Scientist: The surface this minibinder covers is a patch of strands and loops on a bacterial YdhG-like domain-containing protein.

The target sequence is: MSQNPDVDAWMSAYDNPQKDLVQAVRMAILQADDRVAECIKWQAPTFTYKGNIASFFPKAKKHASLMFHKGAEIPGDFPSLEGDGKEARSMKFADLEDLAAKREELETIILAWIEMKG

The starting binder, our first baseline, is: GQQQEQEEEEREQQANAQHFVDSIREALKHPQSDDDLTEMIATLQDQLRHWHISEDVKRQIRELIVRAEARRAEVRAAQ

The predicted pose of the binder on its target:
Amino acid sequence: MSQNPDVDAWMSAYDNPQKDLVQAVRMAILQADDRVAECIKWQAPTFTYKGNIASFFPKAKKHASLMFHKGAEIPGDFPSLEGDGKEARSMKFADLEDLAAKREELETIILAWIEMKG
Amino acid sequence: GQQQEQEEEEREQQANAQHFVDSIREALKHPQSDDDLTEMIATLQDQLRHWHISEDVKRQIRELIVRAEARRAEVRAAQ
Repeated sequence: MSQNPDVDAWMSAYDNPQKDLVQAVRMAILQADDRVAECIKWQAPTFTYKGNIASFFPKAKKHASLMFHKGAEIPGDFPSLEGDGKEARSMKFADLEDLAAKREELETIILAWIEMKG
Repeated sequence: GQQQEQEEEEREQQANAQHFVDSIREALKHPQSDDDLTEMIATLQDQLRHWHISEDVKRQIRELIVRAEARRAEVRAAQ
């Protein structure tokens, strides 16, 4: 699915050491399924399909970090989803190699969300 | 080492929590859906319980939880 100009503008202004990695993670999510949309919510790039899938943590400097708002509800076994809260989970990417290693898992998470929401 | 990595993670948690708090405060100036309010509350509660953040940020979080819960009750009453 096509990129949202509001997110493009946010990325253009984003002053963070992980900017390029954040952009790569963004592209990986959008490429997982063309039904995924994106917007700016809570002043960060947010990915949606019948609800909020995930948003970036924009102040992370060592990782590209995603918060899956309802990560605990997504069906499946996802070792890279971290956290012990009631709903939210995070997924971190240290670099492009780490993204490559986790890409199939990320895609599976996205597809599991889409299936769950119907 | 590990101590420097832990301190950096805590600084990131503090910065991200403040960012989220500021974003929620701005969002609450406008109409919000039940689903978005529920997500806001859940995220704020997780941060309050599990994140290494200052008492000032925790105070802001507690205030925003109260405001978001009140707003959600209003939205539900109008349905």

Colleague: Two binder helices lie against that patch. The structures and binding effects are predicted, not measured, and may be mistaken.

Scientist: What happens with the binder swaps N16E+D46F?

Colleague: N16, in helix 1, touches target F57 and hydrogen-bonds to K59's backbone; D46, in helix 2, meets target G85 and A88. Predicted binding is about the same, so the baseline stays. E16 bonds to the target's K59 and A60 backbones, and F46 rests on M67 and A88 through S90. These added contacts bring no evident net benefit.

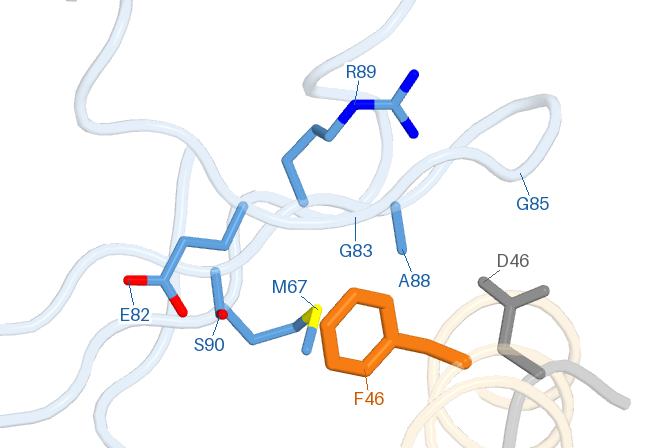
D46F near target M67, A88 and S90, with the old side chain gray, the new orange and target residues blue. Only one of the repeated predictions is pictured each time, with dashes for its possible hydrogen bonds; some don't hold up in repeat predictions, and the text doesn't count them.

Scientist: And D36G+M40Y, in helix 2?

Colleague: D36 salt-bridges target K41 and hydrogen-bonds to N52, while M40 grazes target W42. This variant is predicted to bind far worse, with no reliable placement. Glycine may sacrifice those bonds and loosen the helix, or tyrosine may crowd the interface.

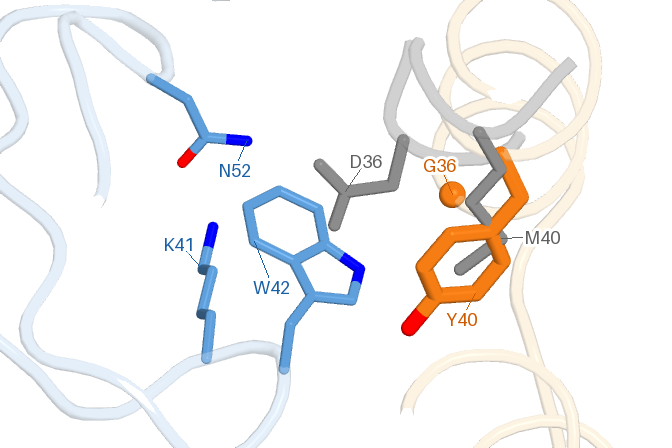
D36G+M40Y with target K41, W42 and N52.

Scientist: What about A42R+H50F, along the same helix?

Colleague: A42 touches target E87, and H50 skims target D84 and G85. The pair is predicted to bind worse. F50 meets target G83; R42 salt-bridges target E87 but approaches K70, whose positive charge may repel it.

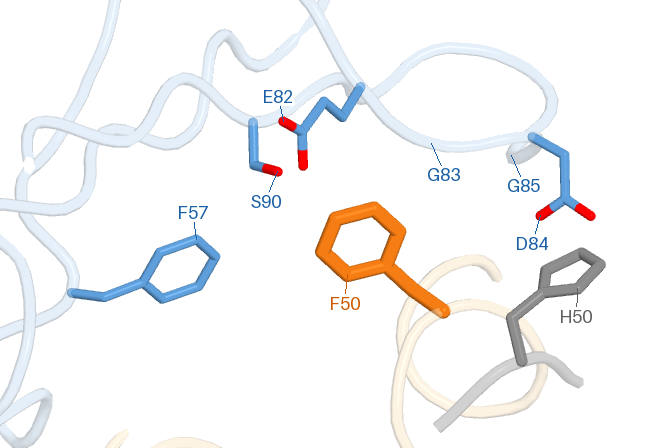
H50F beside target G83, D84 and G85.

Scientist: How does Q45R+D46F fare?

Colleague: Q45, in helix 2, has no lasting partner; D46 contacts target G85 and A88. Predicted to bind far better, this becomes the baseline. R45 salt-bridges target E87, and F46 lies against target M67, G83 and A88 through S90. Charge pairing and nonpolar burial may cooperate, though neither swap appears alone.

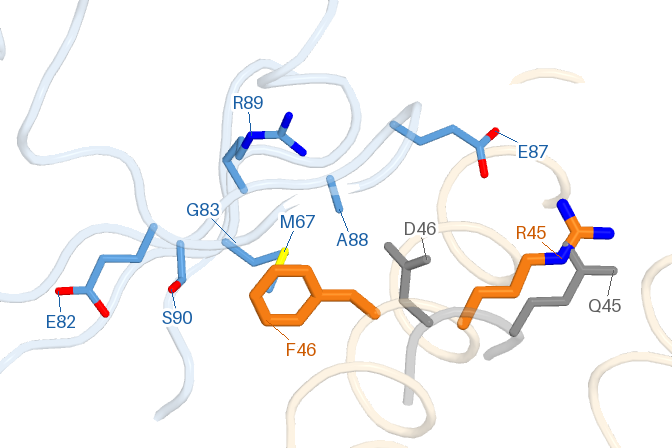
Q45R+D46F with target M67, E87 and A88.

Scientist: And H19Y+S23A, in helix 1?

Colleague: H19 touches target Q43, P58 and K59; S23 hydrogen-bonds to target Q43 and W42's backbone. The result is predicted to bind better, and both swaps carry forward. Y19 keeps its neighbours and bonds to target Q43's backbone, while A23 sits against target W42 and Q43 without hydrogen bonds. A larger ring and a small, helix-favoring residue plausibly suit these loops.

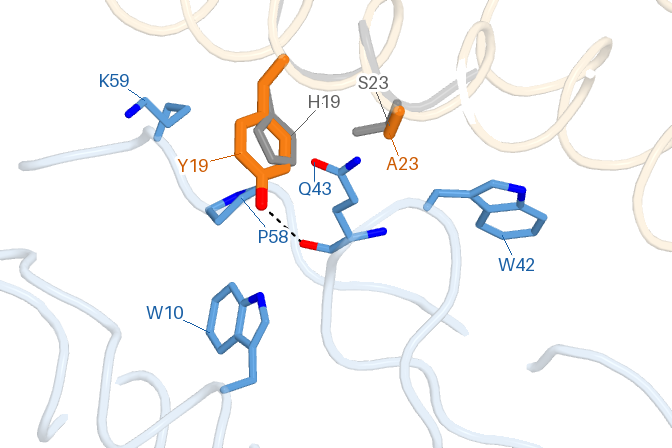
H19Y+S23A against target W42, Q43, P58 and K59.

Scientist: What does E9R+T43Q do?

Colleague: E9, in helix 1, pairs with target K92, and T43, in helix 2, touches target F57. This design is predicted to bind worse. The glutamine trades that contact for target M67 and a hydrogen bond to H69. R9 puts positive charge beside target K92, a likely penalty.

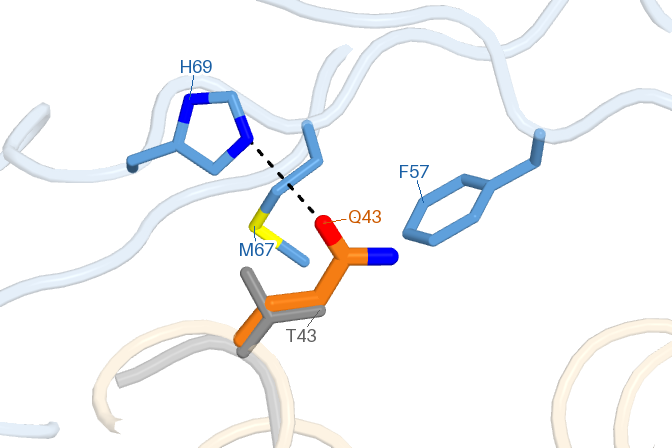
T43Q among target F57, M67 and H69.

Scientist: How about E12F+E26R, in helix 1?

Colleague: E12 touches target A60 and bonds to the K61 and K62 backbones; E26 brushes target Q43. The variant is predicted to bind worse. F12 loses those bonds but contacts target F57, A60, H63 and S65, and R26 hydrogen-bonds to target Q43. The ring may be too bulky here.

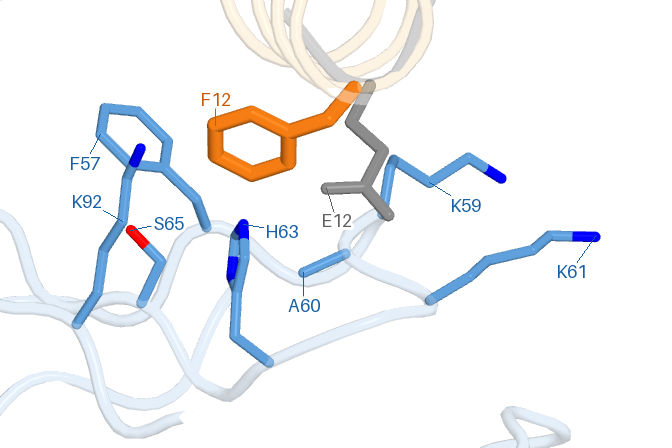
E12F near target F57, A60, H63 and S65.

Scientist: And E12Y+A23Q?

Colleague: E12 holds the target's A60 to K62 loop, and A23 adjoins target W42 and Q43. This one is predicted to bind far worse. Y12 touches only target A60, Q23 keeps alanine's neighbours, and binder E39 loses its salt bridge to target K70. Extra bulk at either site may shift the binder.

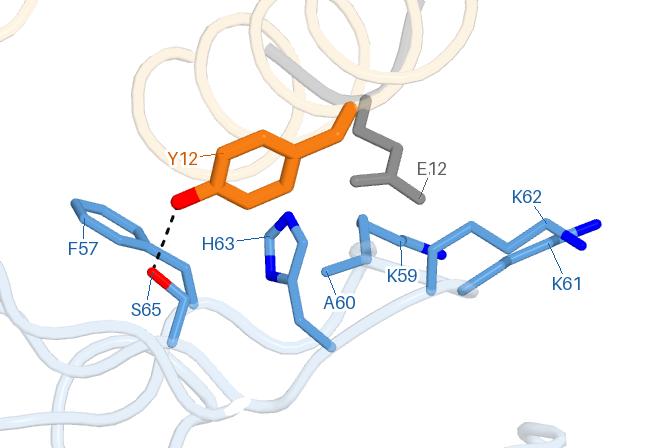
E12Y beside target A60, K61 and K62.

Scientist: What comes of A15D+D36V?

Colleague: A15, in helix 1, touches target K59; D36 engages target K41, W42 and N52. The combination is predicted to bind far worse. D15 still meets target K59, but V36 retains only target W42. Valine can supply neither the salt bridge nor the hydrogen bond, which probably contributes.

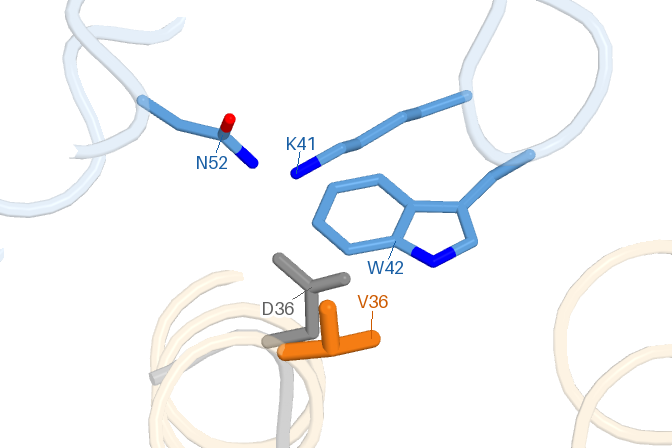
D36V with target K41, W42 and N52.

Scientist: And the N16M+H50N trial?

Colleague: N16 bonds to target K59's backbone. In this baseline, H50 touches target G83 and bonds to D84's side chain and backbone. The design is predicted to bind worse. M16 contacts target F57, K59 and A60 without the hydrogen bond, and N50 loses the side-chain bond. Either loss could matter.

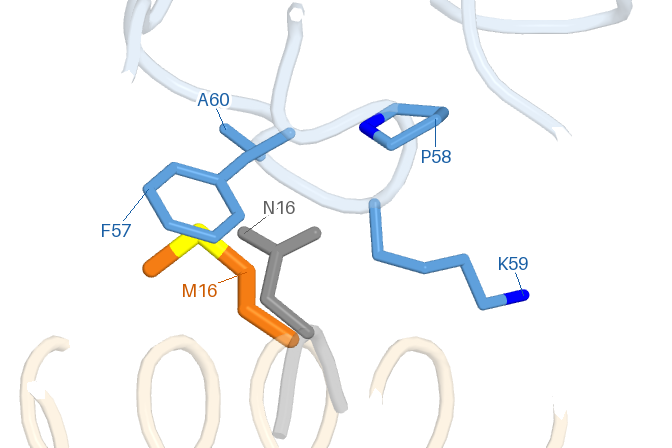
N16M near target F57, K59 and A60.

Scientist: Where does E9F+D36R land?

Colleague: E9 and D36 salt-bridge target K92 and K41, respectively. With both replaced, the binder is predicted to bind far worse, and its position is uncertain. Removing two acids and adding a positive charge likely suits these lysines poorly.

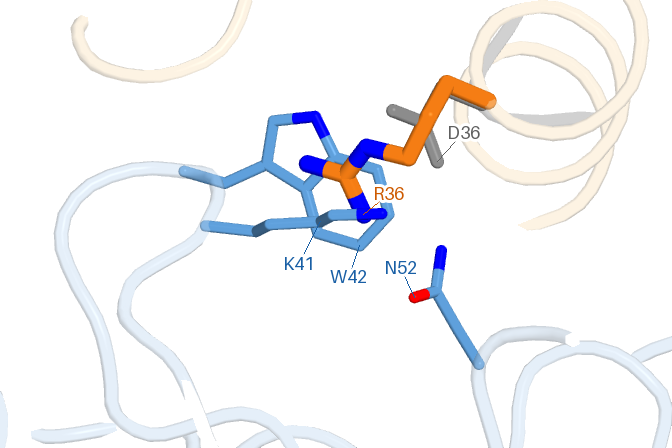
D36R, laid onto the earlier design's pose, with target K41, W42 and N52.

Scientist: What about R45E+F46V?

Colleague: R45 pairs with target E87, and F46 covers the target patch around M67 and A88. This variant is predicted to bind far worse. E45 finds no stable partner, and V46 scarcely reaches target A88. Glutamate presumably has an unsuitable charge, and valine too little reach.

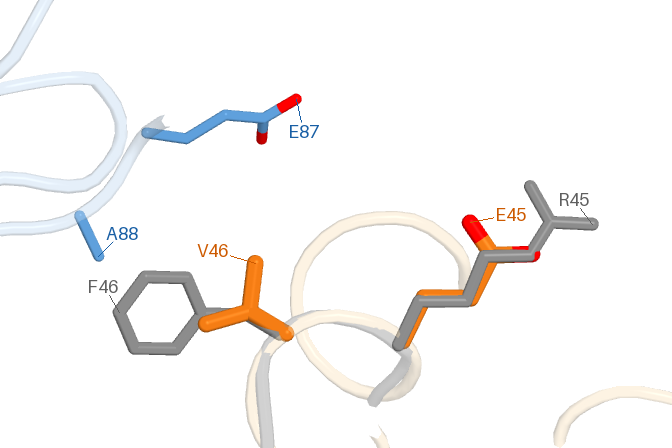
R45E+F46V near target E87 and A88, with the old binder laid onto the new pose.

Scientist: And Y19E+W51M?

Colleague: Y19 spans target Q43, P58 and K59, while W51, in a binder loop, touches target F57. The pair is predicted to bind far worse. M51 maintains its contact, but E19 keeps only target K59. Losing aromatic surface at either position may be responsible.

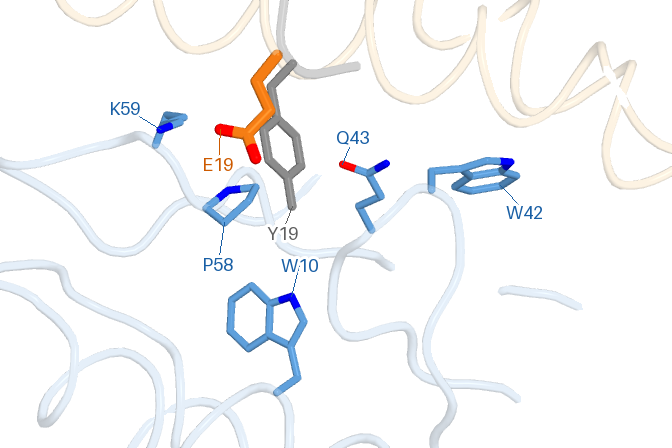
Y19E with target Q43, P58 and K59.

Scientist: How does N16Q+E26S compare?

Colleague: N16 contacts target F57 and K59; E26 only grazes target Q43. Predicted binding is essentially unchanged, and the baseline stands. Q16 preserves the contacts and backbone bond, while S26 has no regular partner, suggesting little is lost there.

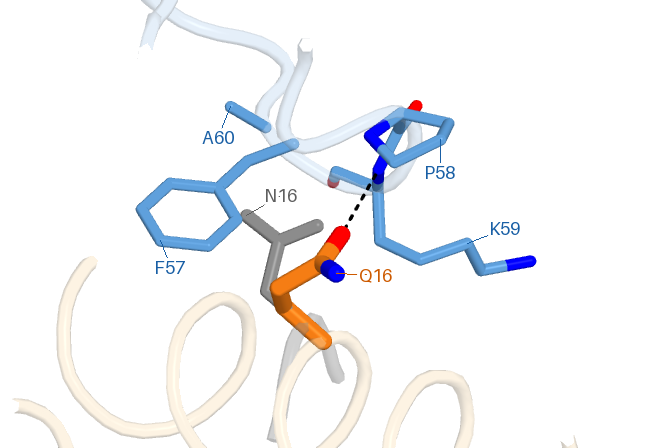
N16Q beside target F57 and K59.

Scientist: What happens with E12T+E39S?

Colleague: E12 touches target A60 and bonds to the adjoining backbone. E39, in helix 2, meets target N52 and H69 and salt-bridges K70. The variant is predicted to bind better and becomes the baseline. T12 keeps only target A60. S39 loses the salt bridge, still bonds to target N52 and now touches W42, while binder D35 gains contacts with target G51 and N52. Shorter side chains may let the helices settle more snugly.

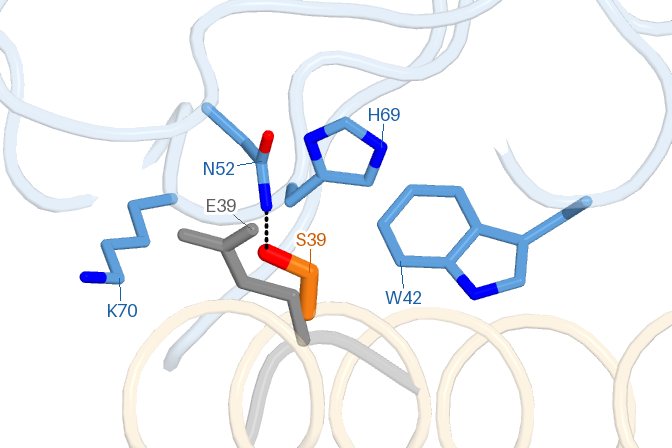
E39S among target W42, N52, H69 and K70.

Scientist: And Y19F+H50N?

Colleague: Y19 bonds to target Q43's backbone, and H50 to target D84. This design is predicted to bind about equally well, so neither swap is kept. F19 loses its bond but still covers target Q43, P58 and K59; N50 retains target G83 and the bond to D84's backbone. The ring at 19 seems more important than its hydroxyl, and N16M looks the likelier cost in N16M+H50N.

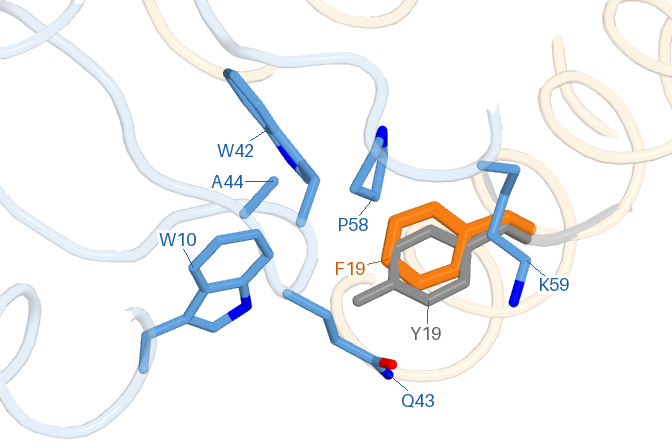
Y19F against target Q43, P58 and K59.

Scientist: Which design is best overall?

Colleague: The one carrying E12T+H19Y+S23A+E39S+Q45R+D46F. It is predicted to bind far better than the start, with a confidently modelled interface.

Its sequence is: GQQQEQEEEERTQQANAQYFVDAIREALKHPQSDDDLTSMIATLRFQLRHWHISEDVKRQIRELIVRAEARRAEVRAAQ

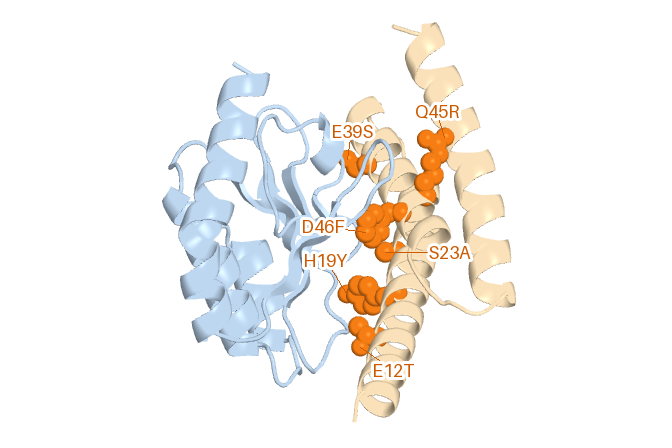
The whole final complex, with the target pale blue, the binder pale orange and side chains that differ from the start as orange spheres.

Scientist: So what does this target want from a binder?

Colleague: Because the swaps come in pairs, individual roles are inferred. The predictions favor complementary charges: acids at binder positions 9 and 36 for target K92 and K41, and arginine at 45 for target E87. They favor aromatic rings at 19, against target Q43, P58 and K59, and at 46, against target M67 and A88 through S90. Binder position 16 seems to need a polar side chain that bonds to the target backbone, while 12, 23 and 39 suit small ones.

The predictions argue against bulk at binder positions 12 and 23, positive charge beside the target's lysines, and giving up the acid at 36 or either ring. Extra contacts alone do not ensure better predicted binding: size and charge must also suit the site.